The target is the mobilisation protein MobC from Bacteroidota.

Target sequence: MEKTEENRNKWLHIRLTTTESELIRRKVQRTTCRKISDYARKIILSEPITVNYRNESLDLLMSTLIELRRELSAIGNNFNQAVKRLQTLSQISEYSSWLTEYEQDKKAVLKMIETIQLEISKAAKTWLQ

Starting binder sequence: MKKIEKIVKKILEVIDELKTQTKRIKFSPRSGAAVKQLQKNFKELEELVDELLEELIKKRKKE

In silico complex, binder last:
């Protein structure tokens, strides 16, 4: 199959059971192949087949968003408590300790925000185009 | 589909603002107003994520 511009004018006939036909249709639906014959030819010739990642991408996005929602609730509560503690500090030594903890929490929050930004941007690029 | 696109766009805008605010926040007792604004934006992001999840669940049910 070195020549790419030959016409396809030969046939291959394969008898299938109803179950086998249904299974092949399901496999084709998971790929970007438009026709069953295109999928079958690529399988037989061991050519690469592009899998449709749209449904898997949606599942991954939803799983990521569920985890994100849990972490956002925890962060919101932690920041609320940190602000209240800041407003009640009466000595500079308490402020130094608070600042150390806040710096570490801030770094963790920033890293998580950047992770969220990456995941949302990938999902938008993938299936909102 | 346009509703989901609108929510994602808002999420990305709030995320950009949060990233900037978190990087710029100063660690002092005078940071109170900046920290309150950060809290408001975190709450807005949480609400937008919930809204996006609802729309994605609806889309999955449509089959």
């Amino acid at each position: 199959m070195e020549k790419t511009e030959e016409n396809r004018n030969k046939w291959l006939h394969i008898r299938l059971t109803t179950t086998e036909s249904e299974l092949i249709r399901r496999k084709v639906q998971r790929t970007t192949c438009r026709k069953i014959s295109d999928y079958a030819r690529k399988i037989i010739l061991s050519e690469p087949i592009t899998v449709n990642y749209r449904n898997e991408s949606l599942d991954l996005l939803m799983s990521t968003l569920i985890e994100l929602r849990r972490e956002l609730s925890a962060i919101g509560n932690n920041f609320n408590q940190a602000v209240k503690r800041l407003q009640t500090l009466s000595q500079i030594s308490e402020y130094s300790s608070w600042l150390t903890e806040y710096e570490q929490d801030k770094k963790a929050v920033l890293k998580m925000i950047e992770t969220i930004q990456l995941e949302i941007s990938k999902a938008a690029k993938t299936w909102l185009q | 589909m346009k509703k989901i696109e609108k929510i994602v766009k808002k999420i990305l805008e709030v995320i950009d603002e949060l990233k900037t605010q978190t990087k710029r926040i100063k660690f002092s007792p005078r940071s109170g107003a900046a920290v309150k604004q950060l809290q408001k934006n975190f709450k807005e992001l949480e609400e937008l994520v919930d809204e996006l999840l609802e729309e994605l669940i609806k889309k999955r049910k449509k089959e």

All structures and binding outcomes here are predictions from computed models, not measurements.

## Variant 1

The binder's second helix takes Leu38 to Gln, Glu46 to Val and Ile57 to Thr. Leu38 rests on target Phe79, Glu46 hydrogen-bonds to target Ser73, and Ile57 grazes target Met62.

Should these changes be made, predicted recognition stays about level, so the starting design remains the incumbent. Gln38 still meets target Phe79, and Val46 trades the hydrogen bond for packing on target Leu72, which may compensate.

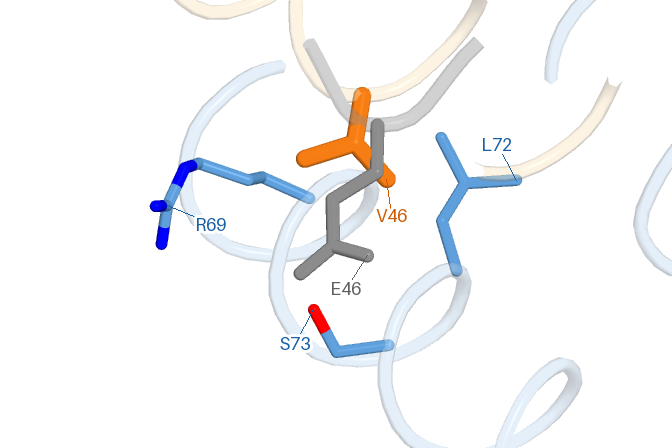
Glu46 to Val beside target Arg69, Leu72 and Ser73, with the old side chain gray, the new one orange and target residues blue. Only one of the repeated predictions is pictured each time, with dashes for its possible hydrogen bonds; some don't hold up in repeat predictions, and the text doesn't count them.

## Variant 2

Loop residue Ile25, whose backbone hydrogen-bonds to target Lys106, changes to Tyr. Second-helix Leu52, against target Leu65, changes to Met.

Predicted binding is preserved, and the incumbent stays. Tyr25 adds target Phe79 and Tyr102, and Met52 adds target Ile120. Binder Phe42 loses target Phe79 and Ile113, possibly cancelling those gains.

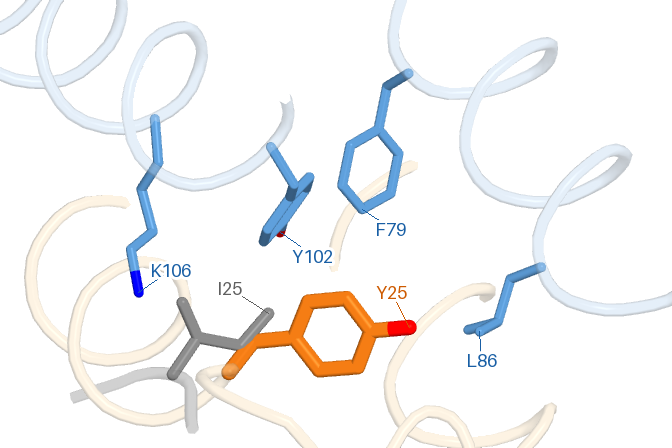
Ile25 to Tyr, with target Phe79, Leu86, Tyr102 and Lys106.

## Variant 3

Lys59, late in the binder's second helix and just brushing target Trp127, changes to Val.

This variant is predicted to bind more tightly and becomes the incumbent. Val59 packs against the tryptophan, so a compact nonpolar group probably suits this spot better than a flexible, charged one.

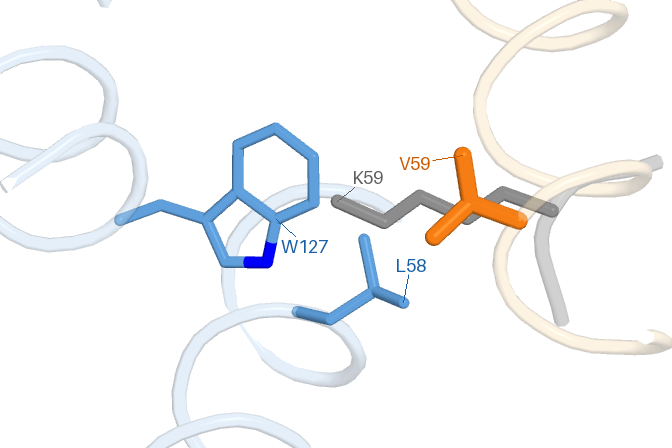
Lys59 to Val, with target Leu58 and Trp127.

## Variant 4

The changes are Val8 to Met in the first helix, Phe27 to Pro in the loop and Val35 to His in the second helix. Val8 scarcely reaches target Ile120 and Ala124, Phe27 lies on target Trp98, and Val35 on target Val83.

The set is expected to raise affinity and is carried forward. Met8 covers target Ile120, Ala123 and Ala124. Pro27 packs against target Trp98, Leu99 and Tyr102, with a backbone hydrogen bond to Tyr95. His35 adds target Phe79 and Tyr102, hydrogen-bonding to the latter. Any of these fuller fits could explain the gain.

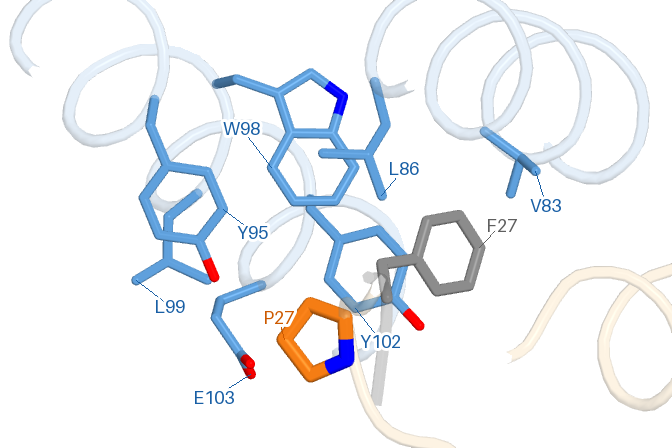
Phe27 to Pro, with target Val83, Leu86, Tyr95, Trp98, Leu99, Tyr102 and Glu103.

## Variant 5

Binder Glu5 changes to Ile, Leu45 to Trp, Leu56 to Val and Glu63 to Ser. First-helix Glu5 touches target Leu128. On the second helix, Leu45 meets target Leu72, and Leu56 meets target Leu58, Leu61, Met62 and Trp127. Terminal Glu63 makes only glancing contact.

Following these changes, the complex shows essentially unchanged predicted binding, and none is kept. Trp45 adds target Arg69 and Ile116, while the shorter Val56 gives up target Leu61 and Trp127, perhaps an even trade.

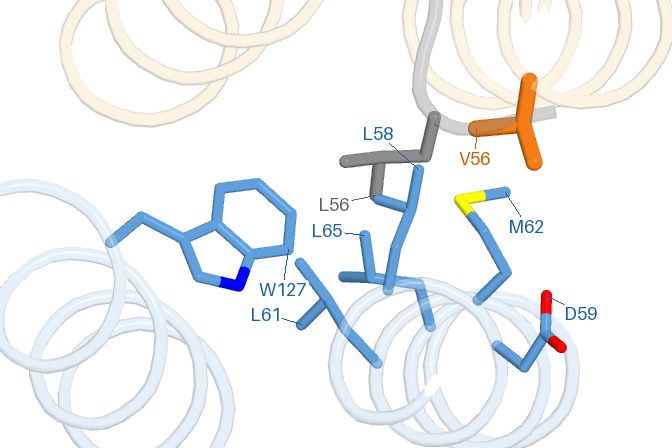
Leu56 to Val, with target Leu58, Asp59, Leu61, Met62, Leu65 and Trp127.

## Variant 6

Binder Glu46 changes to Pro and Glu63 to Lys. In the incumbent, Glu46 forms a salt bridge and backbone hydrogen bond with target Arg69 and touches target Leu72. Glu63 skims target Arg54, Asn55 and Leu58.

Should both be made, recognition is predicted to deteriorate, so they are dropped. Pro46 retains only target Leu72. Since Val was tolerated here earlier, proline's disturbance of the helix may matter more than the lost charge. Lys63 may also be unwelcome near target Arg54.

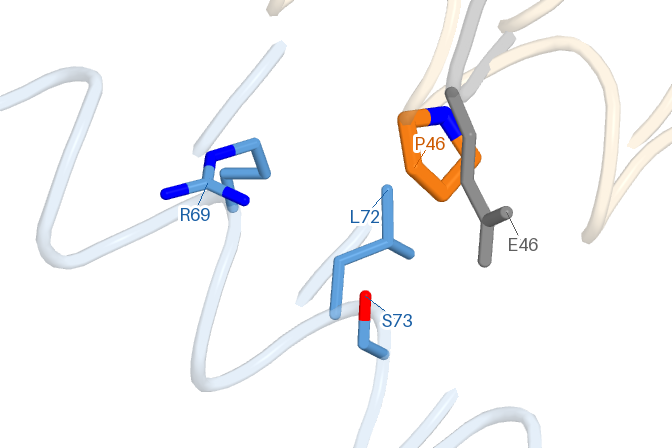
Glu46 to Pro, with target Arg69, Leu72 and Ser73.

## Variant 7

Binder Met8, on target Ile120, Ala123 and Ala124, changes to Trp. Binder His35, on target Phe79, Val83 and Tyr102, changes to Ala.

Predicted binding under this pair is impaired, and the incumbent holds. Ala35 keeps only target Val83, losing the hydrogen bond. Trp8 reaches target Leu61 and Leu128, but neighbouring binder residues lose contacts. Crowding at position 8, a gap at 35, or both could be responsible.

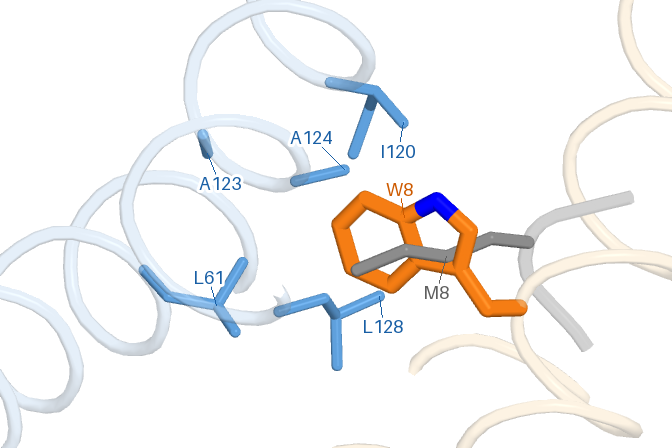
Met8 to Trp, with target Leu61, Ile120, Ala123, Ala124 and Leu128.

## Variant 8

On the second helix, Gln39 changes to Phe and Leu53 to Thr. Gln39 hardly touches target Gly76 and Asn80, while Leu53 lies against target Met62, Leu65 and Ile66.

The pair is predicted to tighten binding and is adopted. Phe39 settles on target Phe79, Asn80 and Val83, whereas Thr53 makes only light contact. The ring covering a largely nonpolar patch is the likelier cause, though it is not tested alone.

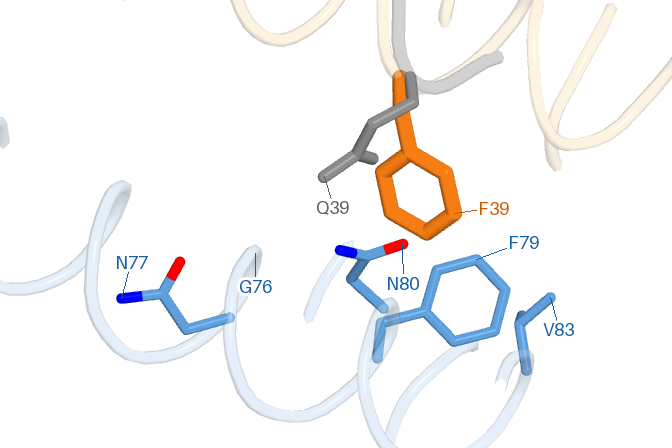
Gln39 to Phe, with target Gly76, Asn77, Phe79, Asn80 and Val83.

## Variant 9

The first helix takes Ile11 to Val, Ile15 to Leu and Lys19 to Ser. Ile11 touches target Ile120, and Ile15 target Ile116 and Gln117. Lys19 lies along target Ile113 and Glu114 and hydrogen-bonds to Gln117.

These changes are expected to lower affinity and are discarded. Leu15 adds target Ile113, but Val11 scarcely reaches its partner and Ser19 keeps only target Ile113. The shortened side chains probably leave this face underfilled.

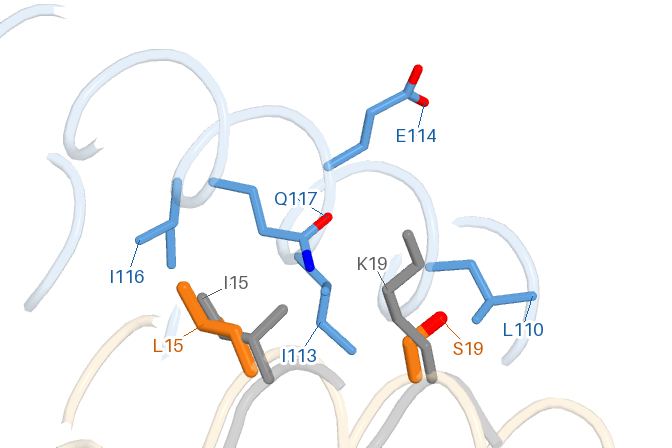
Ile15 to Leu and Lys19 to Ser, with target Leu110, Ile113, Glu114, Ile116 and Gln117.

## Variant 10

Binder Phe39, against target Phe79, Asn80 and Val83, changes to Tyr.

Following this change, the modelled complex shows impaired binding, so Phe stays. Tyr39 holds only target Asn80. The added hydroxyl apparently displaces the ring from its nonpolar partners.

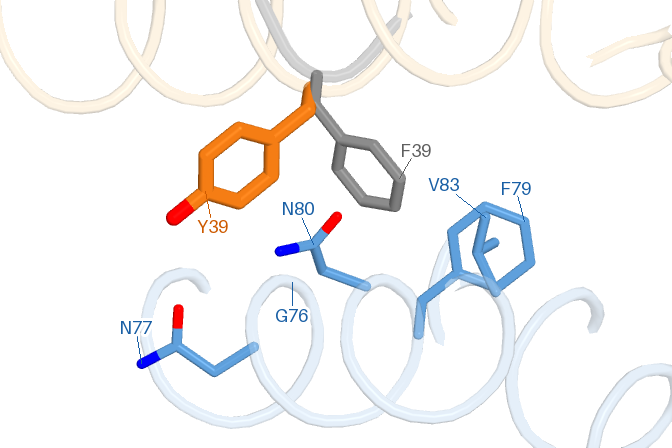
Phe39 to Tyr, with target Gly76, Asn77, Phe79, Asn80 and Val83.

## Variant 11

Binder Leu38, resting on target Phe79, changes to Ile.

Should this be made, predicted recognition continues much as before, and Leu is retained. Ile38 only grazes the ring. With Gln also tolerated earlier, this contact seems undemanding.

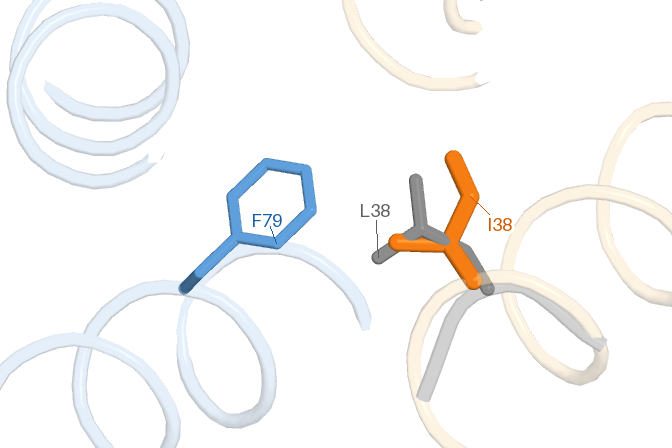
Leu38 to Ile, with target Phe79.

## Variant 12

Lys23, on the first helix against target Leu110, changes to Arg. Binder Leu52, against target Leu65, also changes to Arg.

Predicted binding is severely impaired, and both are rejected. Arg23 gains a salt bridge to target Glu114, but Arg52 has no stable target contact, and the first helix loses packing. A charge facing a hydrophobic surface at position 52 is the more plausible cause.

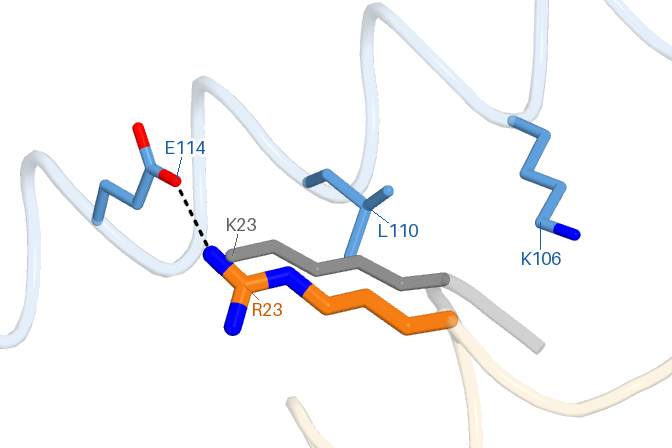
Lys23 to Arg, with target Lys106, Leu110 and Glu114.

## Variant 13

Binder Leu12 changes to Ile, Lys19 to Leu and Leu52 to Tyr. First-helix Leu12 touches target Gln117 and Ile120, Lys19 hydrogen-bonds to target Gln117, and Leu52 meets target Leu65.

This variant is predicted to bind far more loosely and is set aside. Ile12 and Leu19 both lose target Gln117. Tyr52 adds target Leu61, Met62 and a hydrogen bond to the target Leu58 backbone, yet binder Glu46 loses its salt bridge. The bulky ring may shift the helix, though the first-helix losses could matter as much.

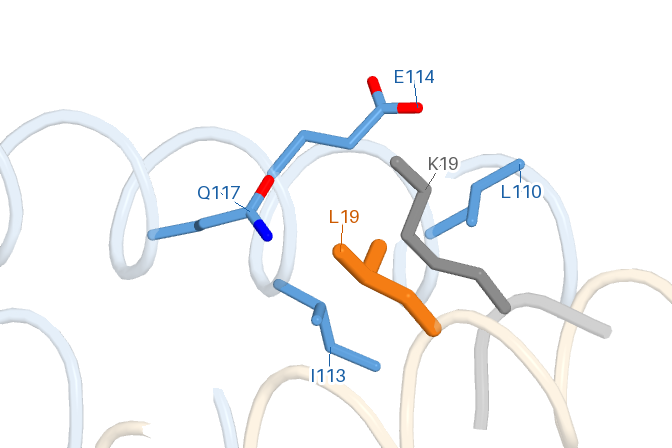
Lys19 to Leu, with target Leu110, Ile113, Glu114 and Gln117.

## Variant 14

In the loop, Ile25 changes to Leu and Lys26 to Arg. Ile25 touches target Lys106 and hydrogen-bonds to it through the backbone, while Lys26 brushes target Tyr102.

The pair is expected to leave affinity intact and is not kept. Leu25 picks up target Phe79, and Arg26 remains peripheral. The backbone bond survives, as with Tyr25, which may explain this position's tolerance.

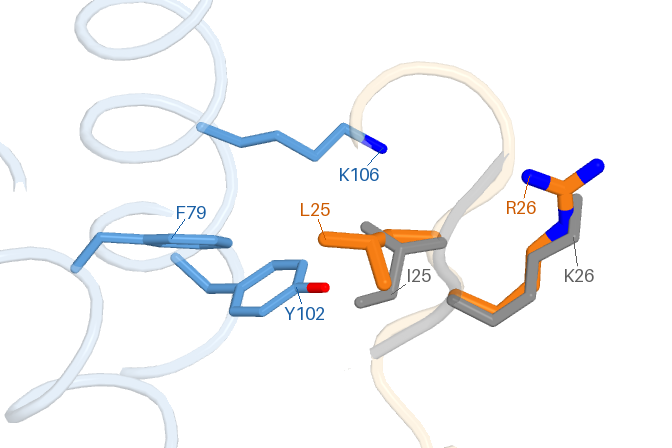
Ile25 to Leu and Lys26 to Arg, with target Phe79, Tyr102 and Lys106.

## Variant 15

The first helix takes Asp16 to Glu and Thr22 to Val, and the second takes Gly32 to Asp and Val49 to Leu. Asp16 hydrogen-bonds to target Gln117, Thr22 touches target Leu110, Gly32 has no lasting contact, and Val49 meets target Arg69.

Following these changes, the complex shows improved predicted binding, making this the incumbent. Glu16 keeps the hydrogen bond, Val22 adds target Lys106, Leu49 extends to target Ile116, and Asp32 skims target Gln87. Extra nonpolar packing plausibly helps, but no single change can be credited.

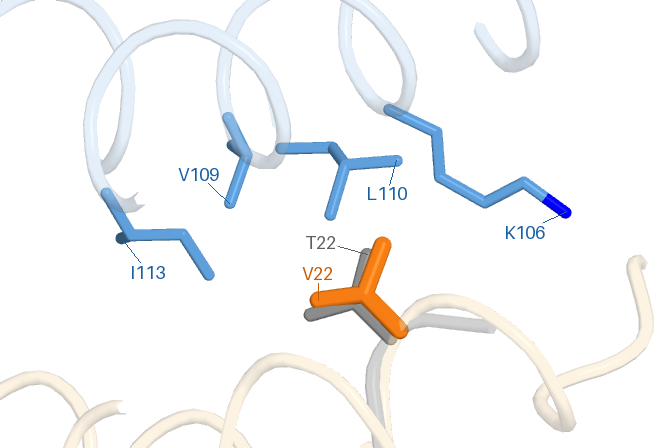
Thr22 to Val, with target Lys106, Val109, Leu110 and Ile113.

## Variant 16

Binder Met1, against target Trp127, changes to Thr. Binder Val59, now only grazing target Arg54 and Leu58, changes to Leu.

Should both be made, predicted recognition is about the same, and the incumbent stands. Thr1 leaves the tryptophan while Leu59 packs on target Leu58, so the effects may offset each other.

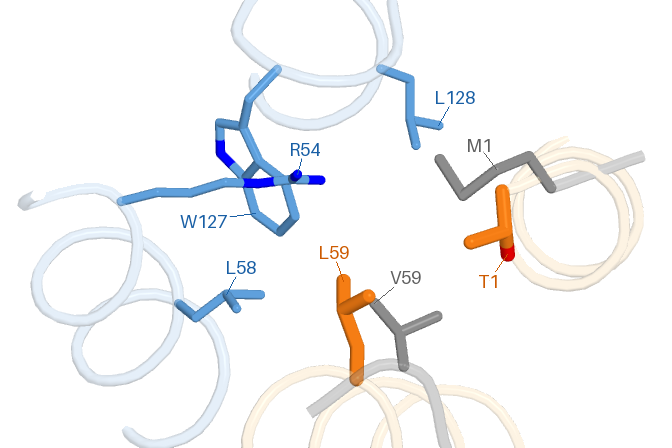
Val59 to Leu and Met1 to Thr, with target Arg54, Leu58, Trp127 and Leu128.

## What the predictions favor

The best design is variant 15, which also carries the changes from variants 3, 4 and 8. It is predicted to bind far better than the start, with a confidently modelled interface.

Final binder sequence: MKKIEKIMKKILEVIEELKTQVKRIKPSPRSDAAHKQLFKNFKELEELLDELTEELIKVRKKE

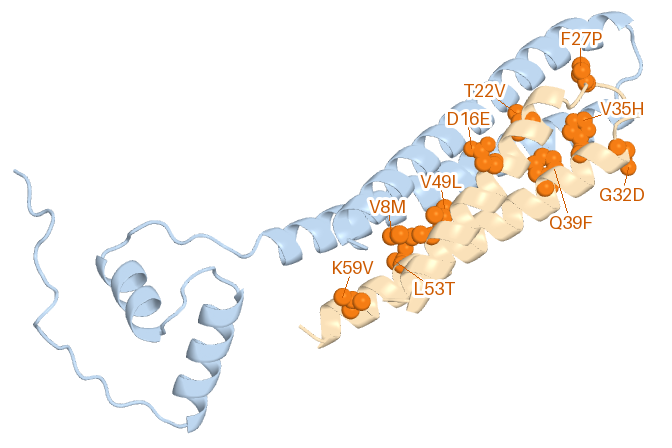
The whole final complex, with the target pale blue, the binder pale orange and side chains that differ from the start as orange spheres.

The predictions favor close nonpolar packing along both binder helices. On the first, Met8, Ile11, Leu12, Ile15 and Val22 cover the target from Lys106 to Ala124, while Glu16 and Lys19 hydrogen-bond to target Gln117. The loop, with Pro27, makes backbone hydrogen bonds to target Tyr95 and Lys106.

On the second helix, the models favor His35 and Phe39 over target Phe79 and Val83, Phe42 by target Leu72, and the acidic Glu46 and Asp50 beside target Arg69. Position 52 appears to want Leu or Met against target Leu65, and position 59 an aliphatic residue. Positions 25 and 38 are more forgiving.

Tyr39 weakens predicted binding on its own. With less certainty, because they come in combinations, the predictions also argue against Arg or Tyr at 52, Pro at 46, Trp at 8, Ala at 35 and replacing Lys19. Added contacts seem to help most when the rest of the interface stays in place.